Client: The target is a carbohydrate-binding family 9 protein from Aquimarina spongiae.

Target sequence: MYQLYRKNDETFIVLIAPNTIGEWYYDLDGYNVEVKENDWALVFDQLRLFFKLVQNNNIVLKEFYINFKDFKQTISSLEDLDKVIELFMINKYYNAKDGFDIKCVGKCPITNEESLDCELFGVELKRNNSVSMSIYTRNLCYLPHNPITKSKQYEVWKLNAPRLARSLESFNTKTTLSLIMEGEYWKNGGAFNDKHPFYLMNTSIDGVEDPDWDEFYMPFEILEDS

Starting minibinder: MSFEEISDILFELFADLWNVADEVYELLDKGESTEEAKKIFDELVEKFNYYKKEAEEYIKNNDIKYDIFELKNVIFAAEVVIQVIKELL

The two are predicted to dock like this:
């Protein structure tokens, strides 16, 4: 079961878009002239940090689809992540422009009692002038309105978006990488929220009011019992 | 067909269907005819149904979890968009 669709005025859709609808792009800070193996190791340490923060914010991850070069691997525990990273590093796959991509499947709460396992977010590590780390999502649950149906989906949004946003905020505070916000605009989904940069806003125009970004709440039971 | 061939086509069809949905919303808001959009929609649905069958055959004959995951996702997403457009028209 990949996605939930319920049709009516109160129905919301958990749906994976074909393209990224939100992205937080990080790059190595500094004047390194050459991208080296150590630079990749540093960014992989930041990936591990992000996963720790995700878990600390009660995002339950269950399965991971890893792709680099022509290798496609599935792991069911982050305990196996280091073995896959070692394979990537030992074989020098970091020299290719394809990079290292990991899609994370986990628990997507739909109601206080109901959840769906679906792709929540992904992370892509890529070589350009330096090593970048892109935290991205294709999951429409992180938007307060569904951009396809135009329906508000605040119930699903409140159960999901704050957990990711807190993970991103914590990561932004602790990471040694630099967040690059310029030029981010996603036509088919969300845009950055100027006041709350770790939430996505719809690009909707049709007079639909946004939620009160300052009033979100995640009951302790949801965060502990997920 | 290869996973890459099927996947690329299905994601393109999904994006095309999403664009039709946006166009239909705009036409209805303006009170304009949706007849041309419906023709494009019907053509996209026919093509989608063809490649959905190709994807289902791939899933039947392959056990690569990554590929199955991506194909099932795009099929479901496209079917949701198709249903949205049908309800608008």
């Amino acid at each position: 079961m990949y996605q939930l669709y319920r049709k009516n005025d109160e129905t919301f859709i958990v749906l994976i878009a074909p393209n990224t609808i939100g992205e937080w792009y990080y790059d190595l800070d500094g004047y390194n002239v050459e991208v080296k193996e150590n630079d990749w190791a540093l960014v992989f340490d930041q990936l591990r940090l992000f996963f720790k923060l995700v878990q600390n914010n009660n995002i339950v991850l269950k399965e991971f689809y890893i792709n680099f070069k022509d290798f496609k691997q599935t792991i069911s525990s982050l305990e196996d992540l280091d073995k896959v990273i070692e394979l990537f590093m030992i074989n020098k796959y970091y020299n290719a422009k394809d990079g290292f991509d990991i899609k994370c499947v986990g628990k997507c709460p739909i109601t206080n009692e109901e959840s769906l396992d679906c792709e929540l977010f992904g992370v892509e590590l890529k070589r350009n002038n330096s090593v970048s780390m892109s935290i991205y999502t294709r999951n429409l649950c992180y938007l307060p309105h569904n951009p396809i149906t135009k329906s508000k989906q605040y119930e699903v949004w409140k159960l999901n978006a704050p957990r990711l946003a807190r993970s991103l905020e914590s990561f932004n505070t602790k990471t040694t990488l630099s967040l690059i916000m310029e030029g981010e605009y996603w036509k088919n989904g969300g845009a950055f929220n100027d006041k709350h940069p770790f939430y996505l806003m719809n690009t909707s125009i049709d007079g639909v009011e946004d939620p009160d970004w300052d009033e979100f709440y995640m009951p302790f039971e949801i965060l502990e019992d997920s | 067909m290869s996973f890459e061939e099927i996947s690329d086509i299905l994601f393109e069809l999904f994006a095309d269907l999403w664009n039709v949905a946006d166009e239909v919303y705009e036409l209805l808001d303006k009170g304009e005819s949706t007849e041309e959009a419906k023709k494009i929609f019907d053509e996209l649905v026919e093509k989608f149904n063809y490649y959905k069958k190709e994807a289902e055959e791939y899933i039947k004959n392959n056990d690569i979890k990554y590929d199955i995951f991506e194909l099932k996702n795009v099929i479901f997403a496209a079917e949701v968009v198709i249903q949205v457009i049908k309800e608008l028209l």

Consultant: Every structure here, and every gain, loss or tie, is computed rather than measured.

Client: In the binder's helix 1, D22 forms a salt bridge with target K150, while Y25 packs against K150 and hydrogen-bonds to the I148 and T149 backbone. E87, in helix 3, has no steady contact. Do D22W, Y25M and E87Y together favour binding?

Consultant: They are predicted to disfavour it. W22 lies against target K150, N188 and I205, M25 only against K150, and Y87 finds no partner. Trading polar bonds for packing probably suits this loop poorly.

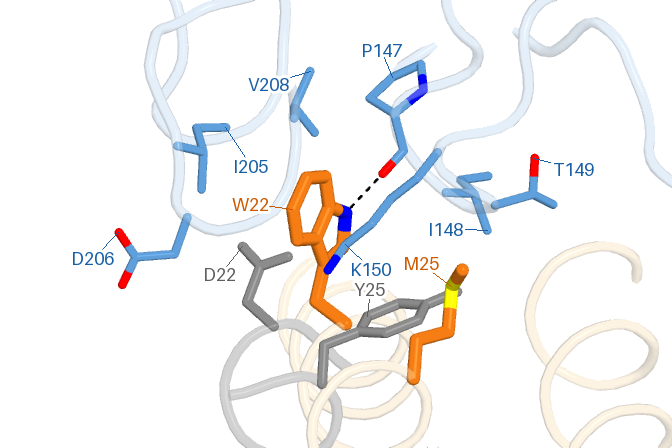
D22W and Y25M near target I148, T149 and K150, with old side chains gray, new ones orange and target residues blue. Throughout, dashed lines are the polar contacts of just the one model drawn; the discussion ignores those that don't recur across predictions.

Client: Binder F14 touches target A17 and P18, D67 pairs with K72, and F69 rests on Y65, V105 and E119. Which binds more tightly, the F14M, D67S, F69L mutant or the starting design?

Consultant: The starting design, by prediction. M14 keeps only P18, S67 loses the salt bridge, and L69 just grazes target V105 and D117. Any of these losses could be responsible.

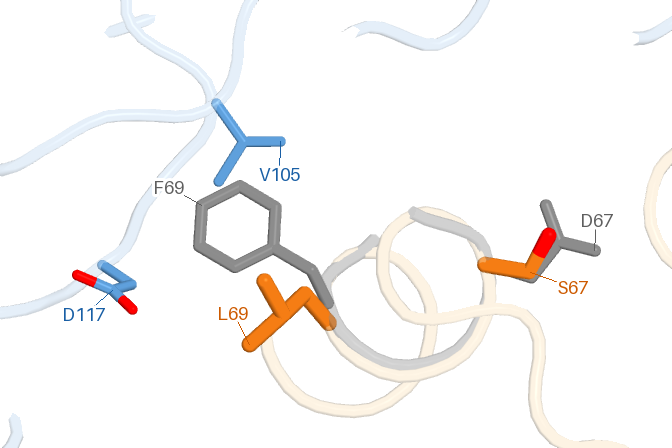
F69L and D67S with target V105 and D117, the old binder laid onto the new pose.

Client: Binder D22 pairs with target K150, while K65 and V80, in helix 3, touch T74 and L15. Which way do D22Q, K65E and V80A shift affinity?

Consultant: Upward, in the prediction, so this becomes the working design. Q22 hydrogen-bonds to target K150 and the P147 backbone, E65 stays on T74, and A80 meets L4. Glutamine's longer reach and ability to donate hydrogen bonds may help, though its effect isn't isolated.

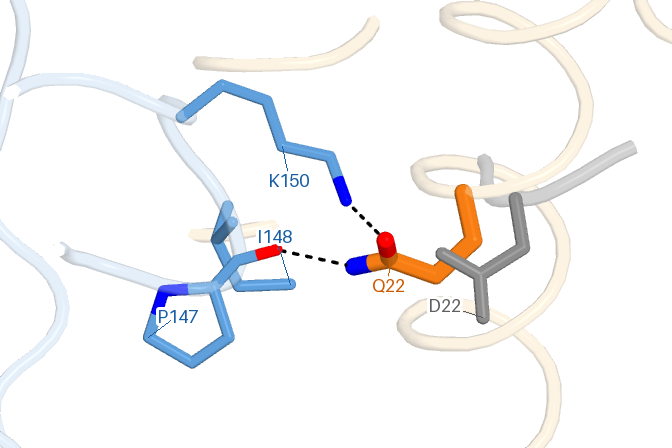
D22Q with target P147, I148 and K150.

Client: Binder F76, in helix 3, leans on target Y2. In deciding what to keep, should we expect F76Y to bind worse?

Consultant: No, predicted binding is about the same, so F76 stays. Y76 leans on target M1 instead, and its hydroxyl apparently adds little.

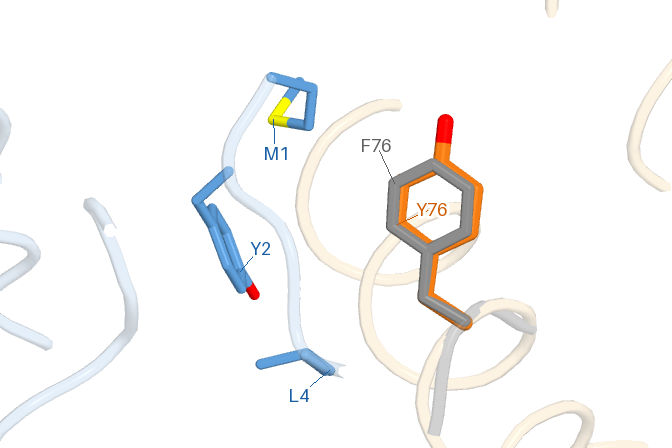
F76Y with target M1, Y2 and L4.

Client: Binder E70, in helix 3, now forms a salt bridge with target K103. Is E70Y tolerated without loss of affinity?

Consultant: No, computed affinity falls. Y70 has no stable partner, and binder E4 loses its bridge to target K72. The lost charge pairs could matter, or the bulky ring may fit badly.

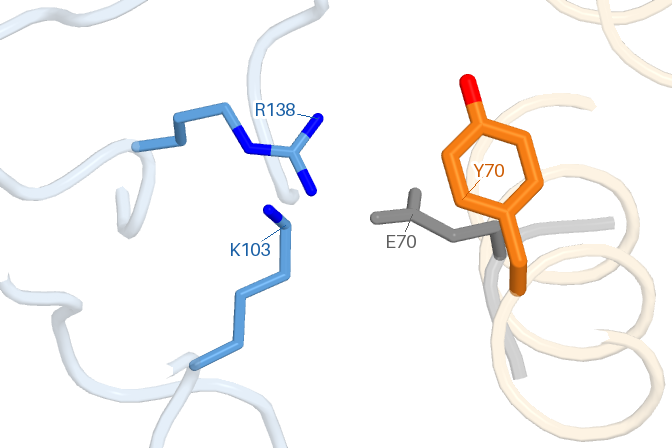
E70Y with target K103 and R138.

Client: Binder A80 touches target L4. True or false: A80Q changes binding very little.

Consultant: True, as modelled. Q80 reaches target I13 as well as L4 without evident benefit, so alanine stays.

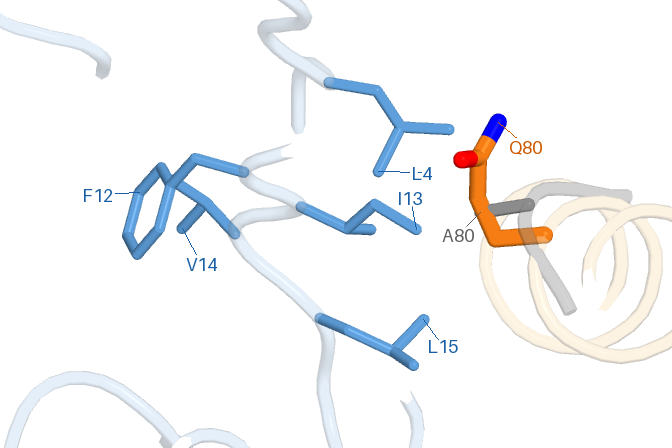
A80Q with target L4 and F12 through L15.

Client: Binder Y66, in helix 3, packs against target Y65, I66, N67 and K72. Does Y66L favour binding or disfavour it?

Consultant: It strongly disfavours predicted binding. L66 only brushes target K72 and T74, and the binder's E4 and E65 lose contacts too. Leucine probably cannot cover these strands as the broad aromatic ring does.

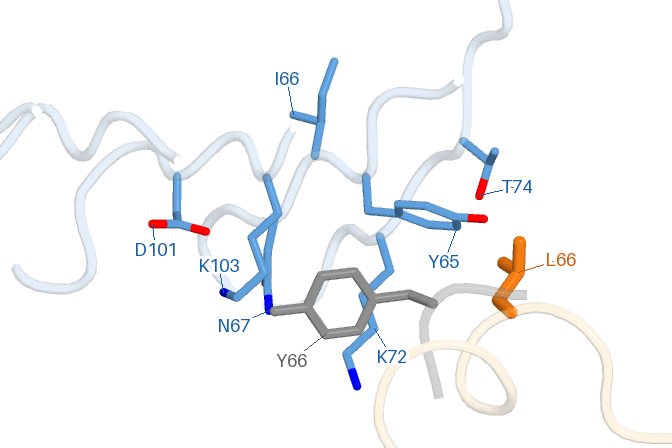
Y66L with target Y65, I66, N67, K72 and T74.

Client: Binder F11, in helix 1, only skims target P18 and R138. Which binds more tightly, F11Y or the working design?

Consultant: F11Y is predicted to, and it carries forward. Y11 packs against target R138 and hydrogen-bonds to it. The added hydroxyl likely gives the ring a useful polar attachment.

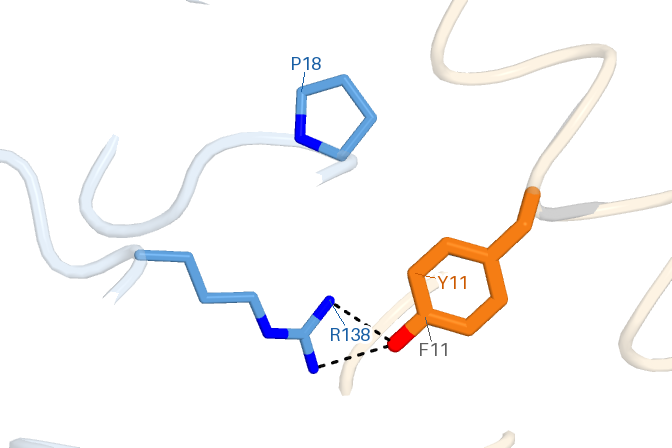
F11Y with target P18 and R138.

Client: Along binder helix 1, S7 has no steady contact, F14 covers target I16, A17 and P18, and Y25 touches T149 and K150, bonding to the T149 backbone. Which way do S7N, F14H and Y25H move affinity?

Consultant: Predicted affinity rises, and all three join the working design. H14 keeps A17 and P18 while hydrogen-bonding to the target's I16 backbone. H25 keeps K150 and bonds to the I148 backbone, and N7 stays unengaged. Rings that both pack and hydrogen-bond plausibly suit these loops, but credit can't be divided.

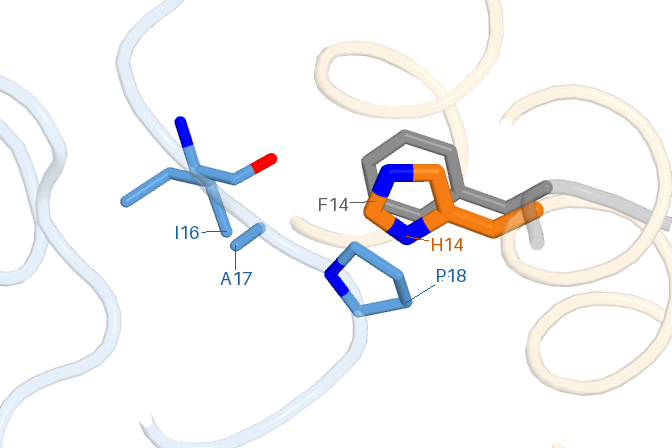
F14H with target I16, A17 and P18.

Client: Binder F3 grazes target K72, N19 has no steady contact, and D67 pairs with K72. Should we expect the F3H, N19S, D67P mutant to bind worse?

Consultant: Yes, far worse by prediction. No reliable bound arrangement emerges, so its contacts are unknown. Proline removes the charge and may distort helix 3, though the other substitutions could contribute.

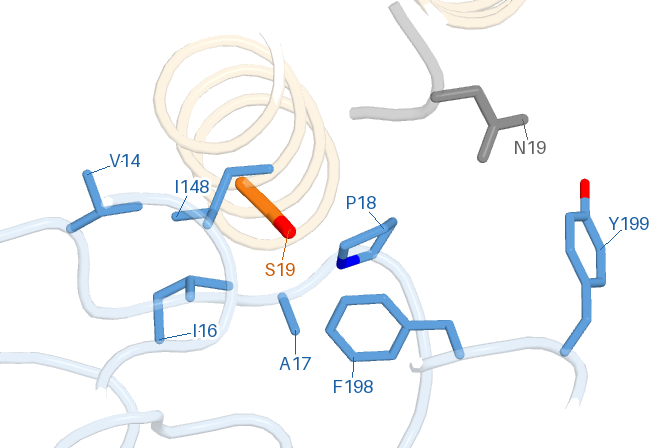
N19S near target I16, A17 and P18, the mutant laid onto the earlier design's pose.

Client: Binder E26 touches target K195, E70 pairs with K103, and F76 rests on M1 and Y2. Are E26I, E70V and F76L tolerated together?

Consultant: Yes, with predicted affinity about unchanged, so the working design stands. I26 and V70 lose their partners, and L76 hardly reaches M1 and Y2. The K103 bridge thus looks dispensable, making bulk the likelier trouble with E70Y.

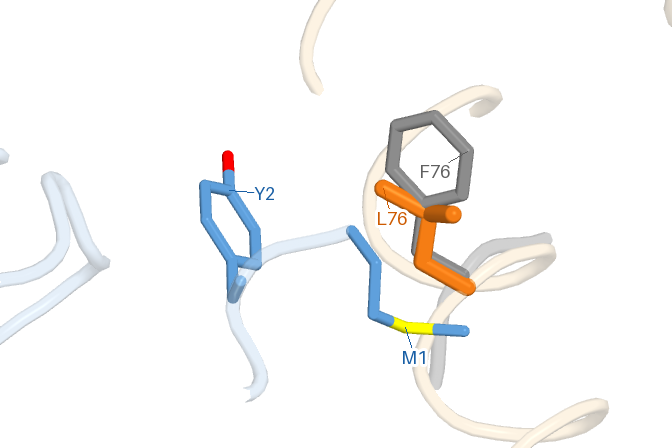
F76L with target M1 and Y2.

Client: Binder E4 and loop residue I64 both skim target K72, and E70 pairs with K103. True or false: E4L, I64K and E70R together change binding very little.

Consultant: True, in the prediction, and none is kept. L4 and K64 make no lasting contact, while R70 lies against target K103 despite their like charges. Charge at binder position 70 seems to matter little.

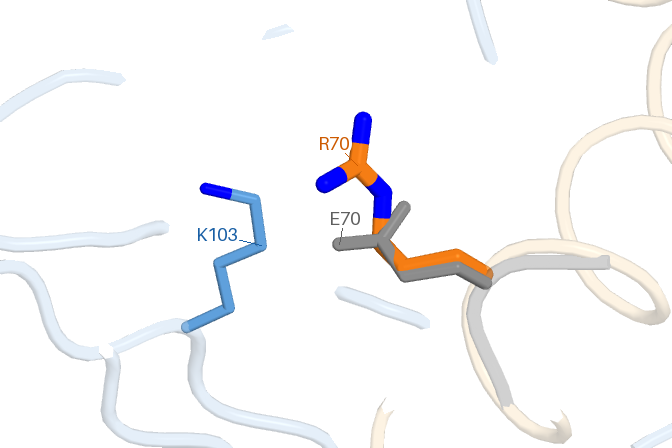
E70R with target K103.

Client: Binder F76 contacts target M1 and Y2. Does F76M favour binding or disfavour it?

Consultant: Neither, the prediction suggests, so F76 remains. M76 still touches Y2, and an aromatic ring seems optional here.

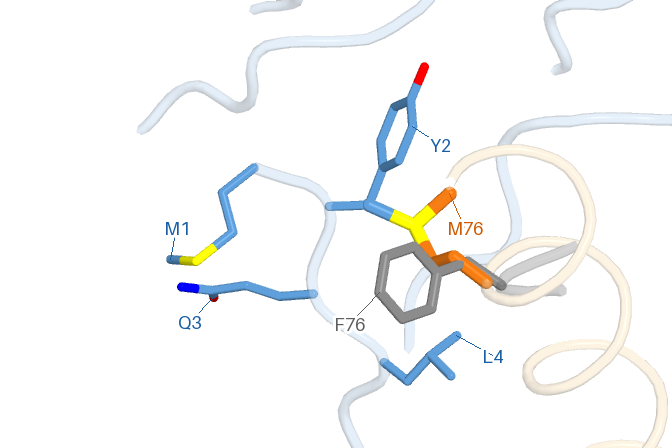
F76M with target M1 through L4.

Client: Binder F3 grazes target K72, and E26 touches K195. Q22 packs against I148 and bonds to K150 and the P147 backbone. Which binds more tightly, the F3Y, Q22E, E26K mutant or the working design?

Consultant: Their predicted binding looks equivalent, so nothing changes. Y3 still grazes K72, K26 loses K195, and E22 merely brushes I148. The contacts don't explain the tie, which cautions against calling Q22's hydrogen bonds essential.

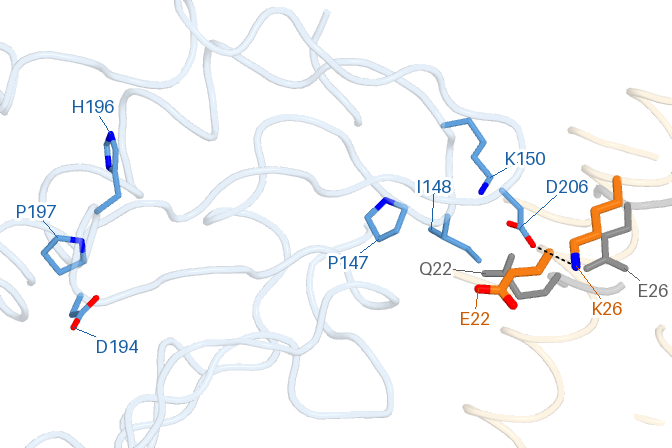
Q22E and E26K near target P147, I148 and K150.

Client: Binder Y11 now only skims target K103 and R138. H14 bonds to the I16 backbone and covers A17 and P18, and A21 touches I148. Which way do Y11H, H14M and A21M shift affinity?

Consultant: Sharply downward, as computed. H11 bonds to the target's P18 backbone and M21 stays on I148, but M14 retains only P18. Binder W18 also loses target A17 and L140, shifting toward K187 and N188, and Q22 loses its P147 bond. Losing the ring at 14 or crowding at 21 may unsettle helix 1.

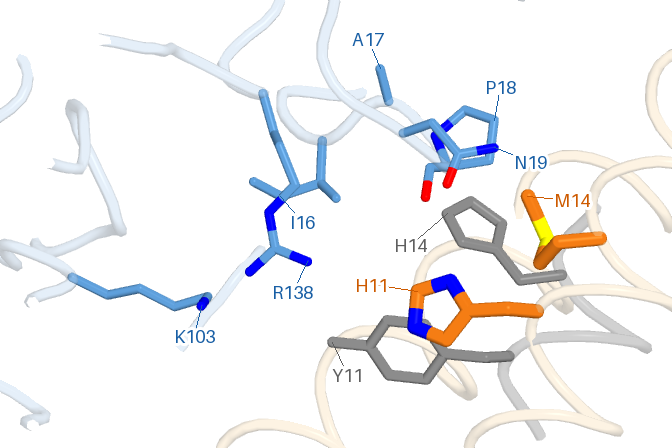
H14M and Y11H with target I16 through N19, K103 and R138.

Client: Which design comes out best overall?

Consultant: The one carrying S7N, F11Y, F14H, D22Q, Y25H, K65E and V80A. It is predicted to bind far better than the start, with a confidently modelled interface.

Its sequence: MSFEEINDILYELHADLWNVAQEVHELLDKGESTEEAKKIFDELVEKFNYYKKEAEEYIKNNDIEYDIFELKNVIFAAEAVIQVIKELL

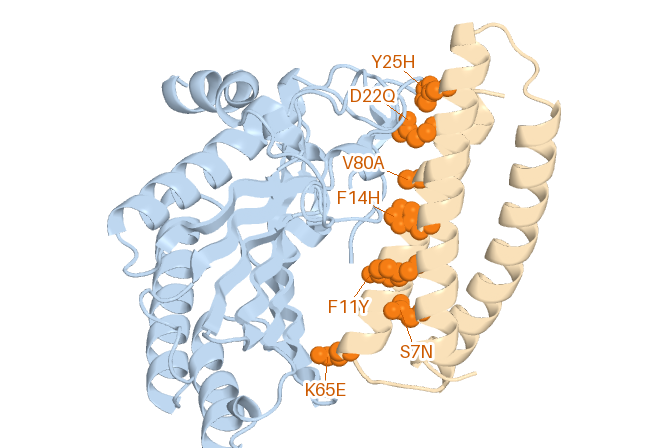
The whole final complex, target pale blue and binder pale orange, with side chains that differ from the start as orange spheres.

Client: What does this target want from a binder?

Consultant: The predictions favour aromatic packing supported by hydrogen bonds. In binder helix 3, the clearest case is Y66, spread across target Y65 to N67 and K72. D67 pairing with K72 and F69 on Y65 and V105 look worth keeping, though neither is tested alone.

In helix 1, they favour tyrosine at 11, although its bond to target R138 doesn't persist. They also favour H14 and H25 bonding to the target's loop backbones, and Q22 near K150, each as part of a combination. Binder W18, never substituted, spans both the P18 and I148 loops.

Binder positions 26, 76 and 80 appear permissive, as does 70 apart from tyrosine. The predictions argue against leucine at 66 and, less certainly, against methionine at 14, proline at 67, and bulky nonpolar replacements at 21, 22 and 25.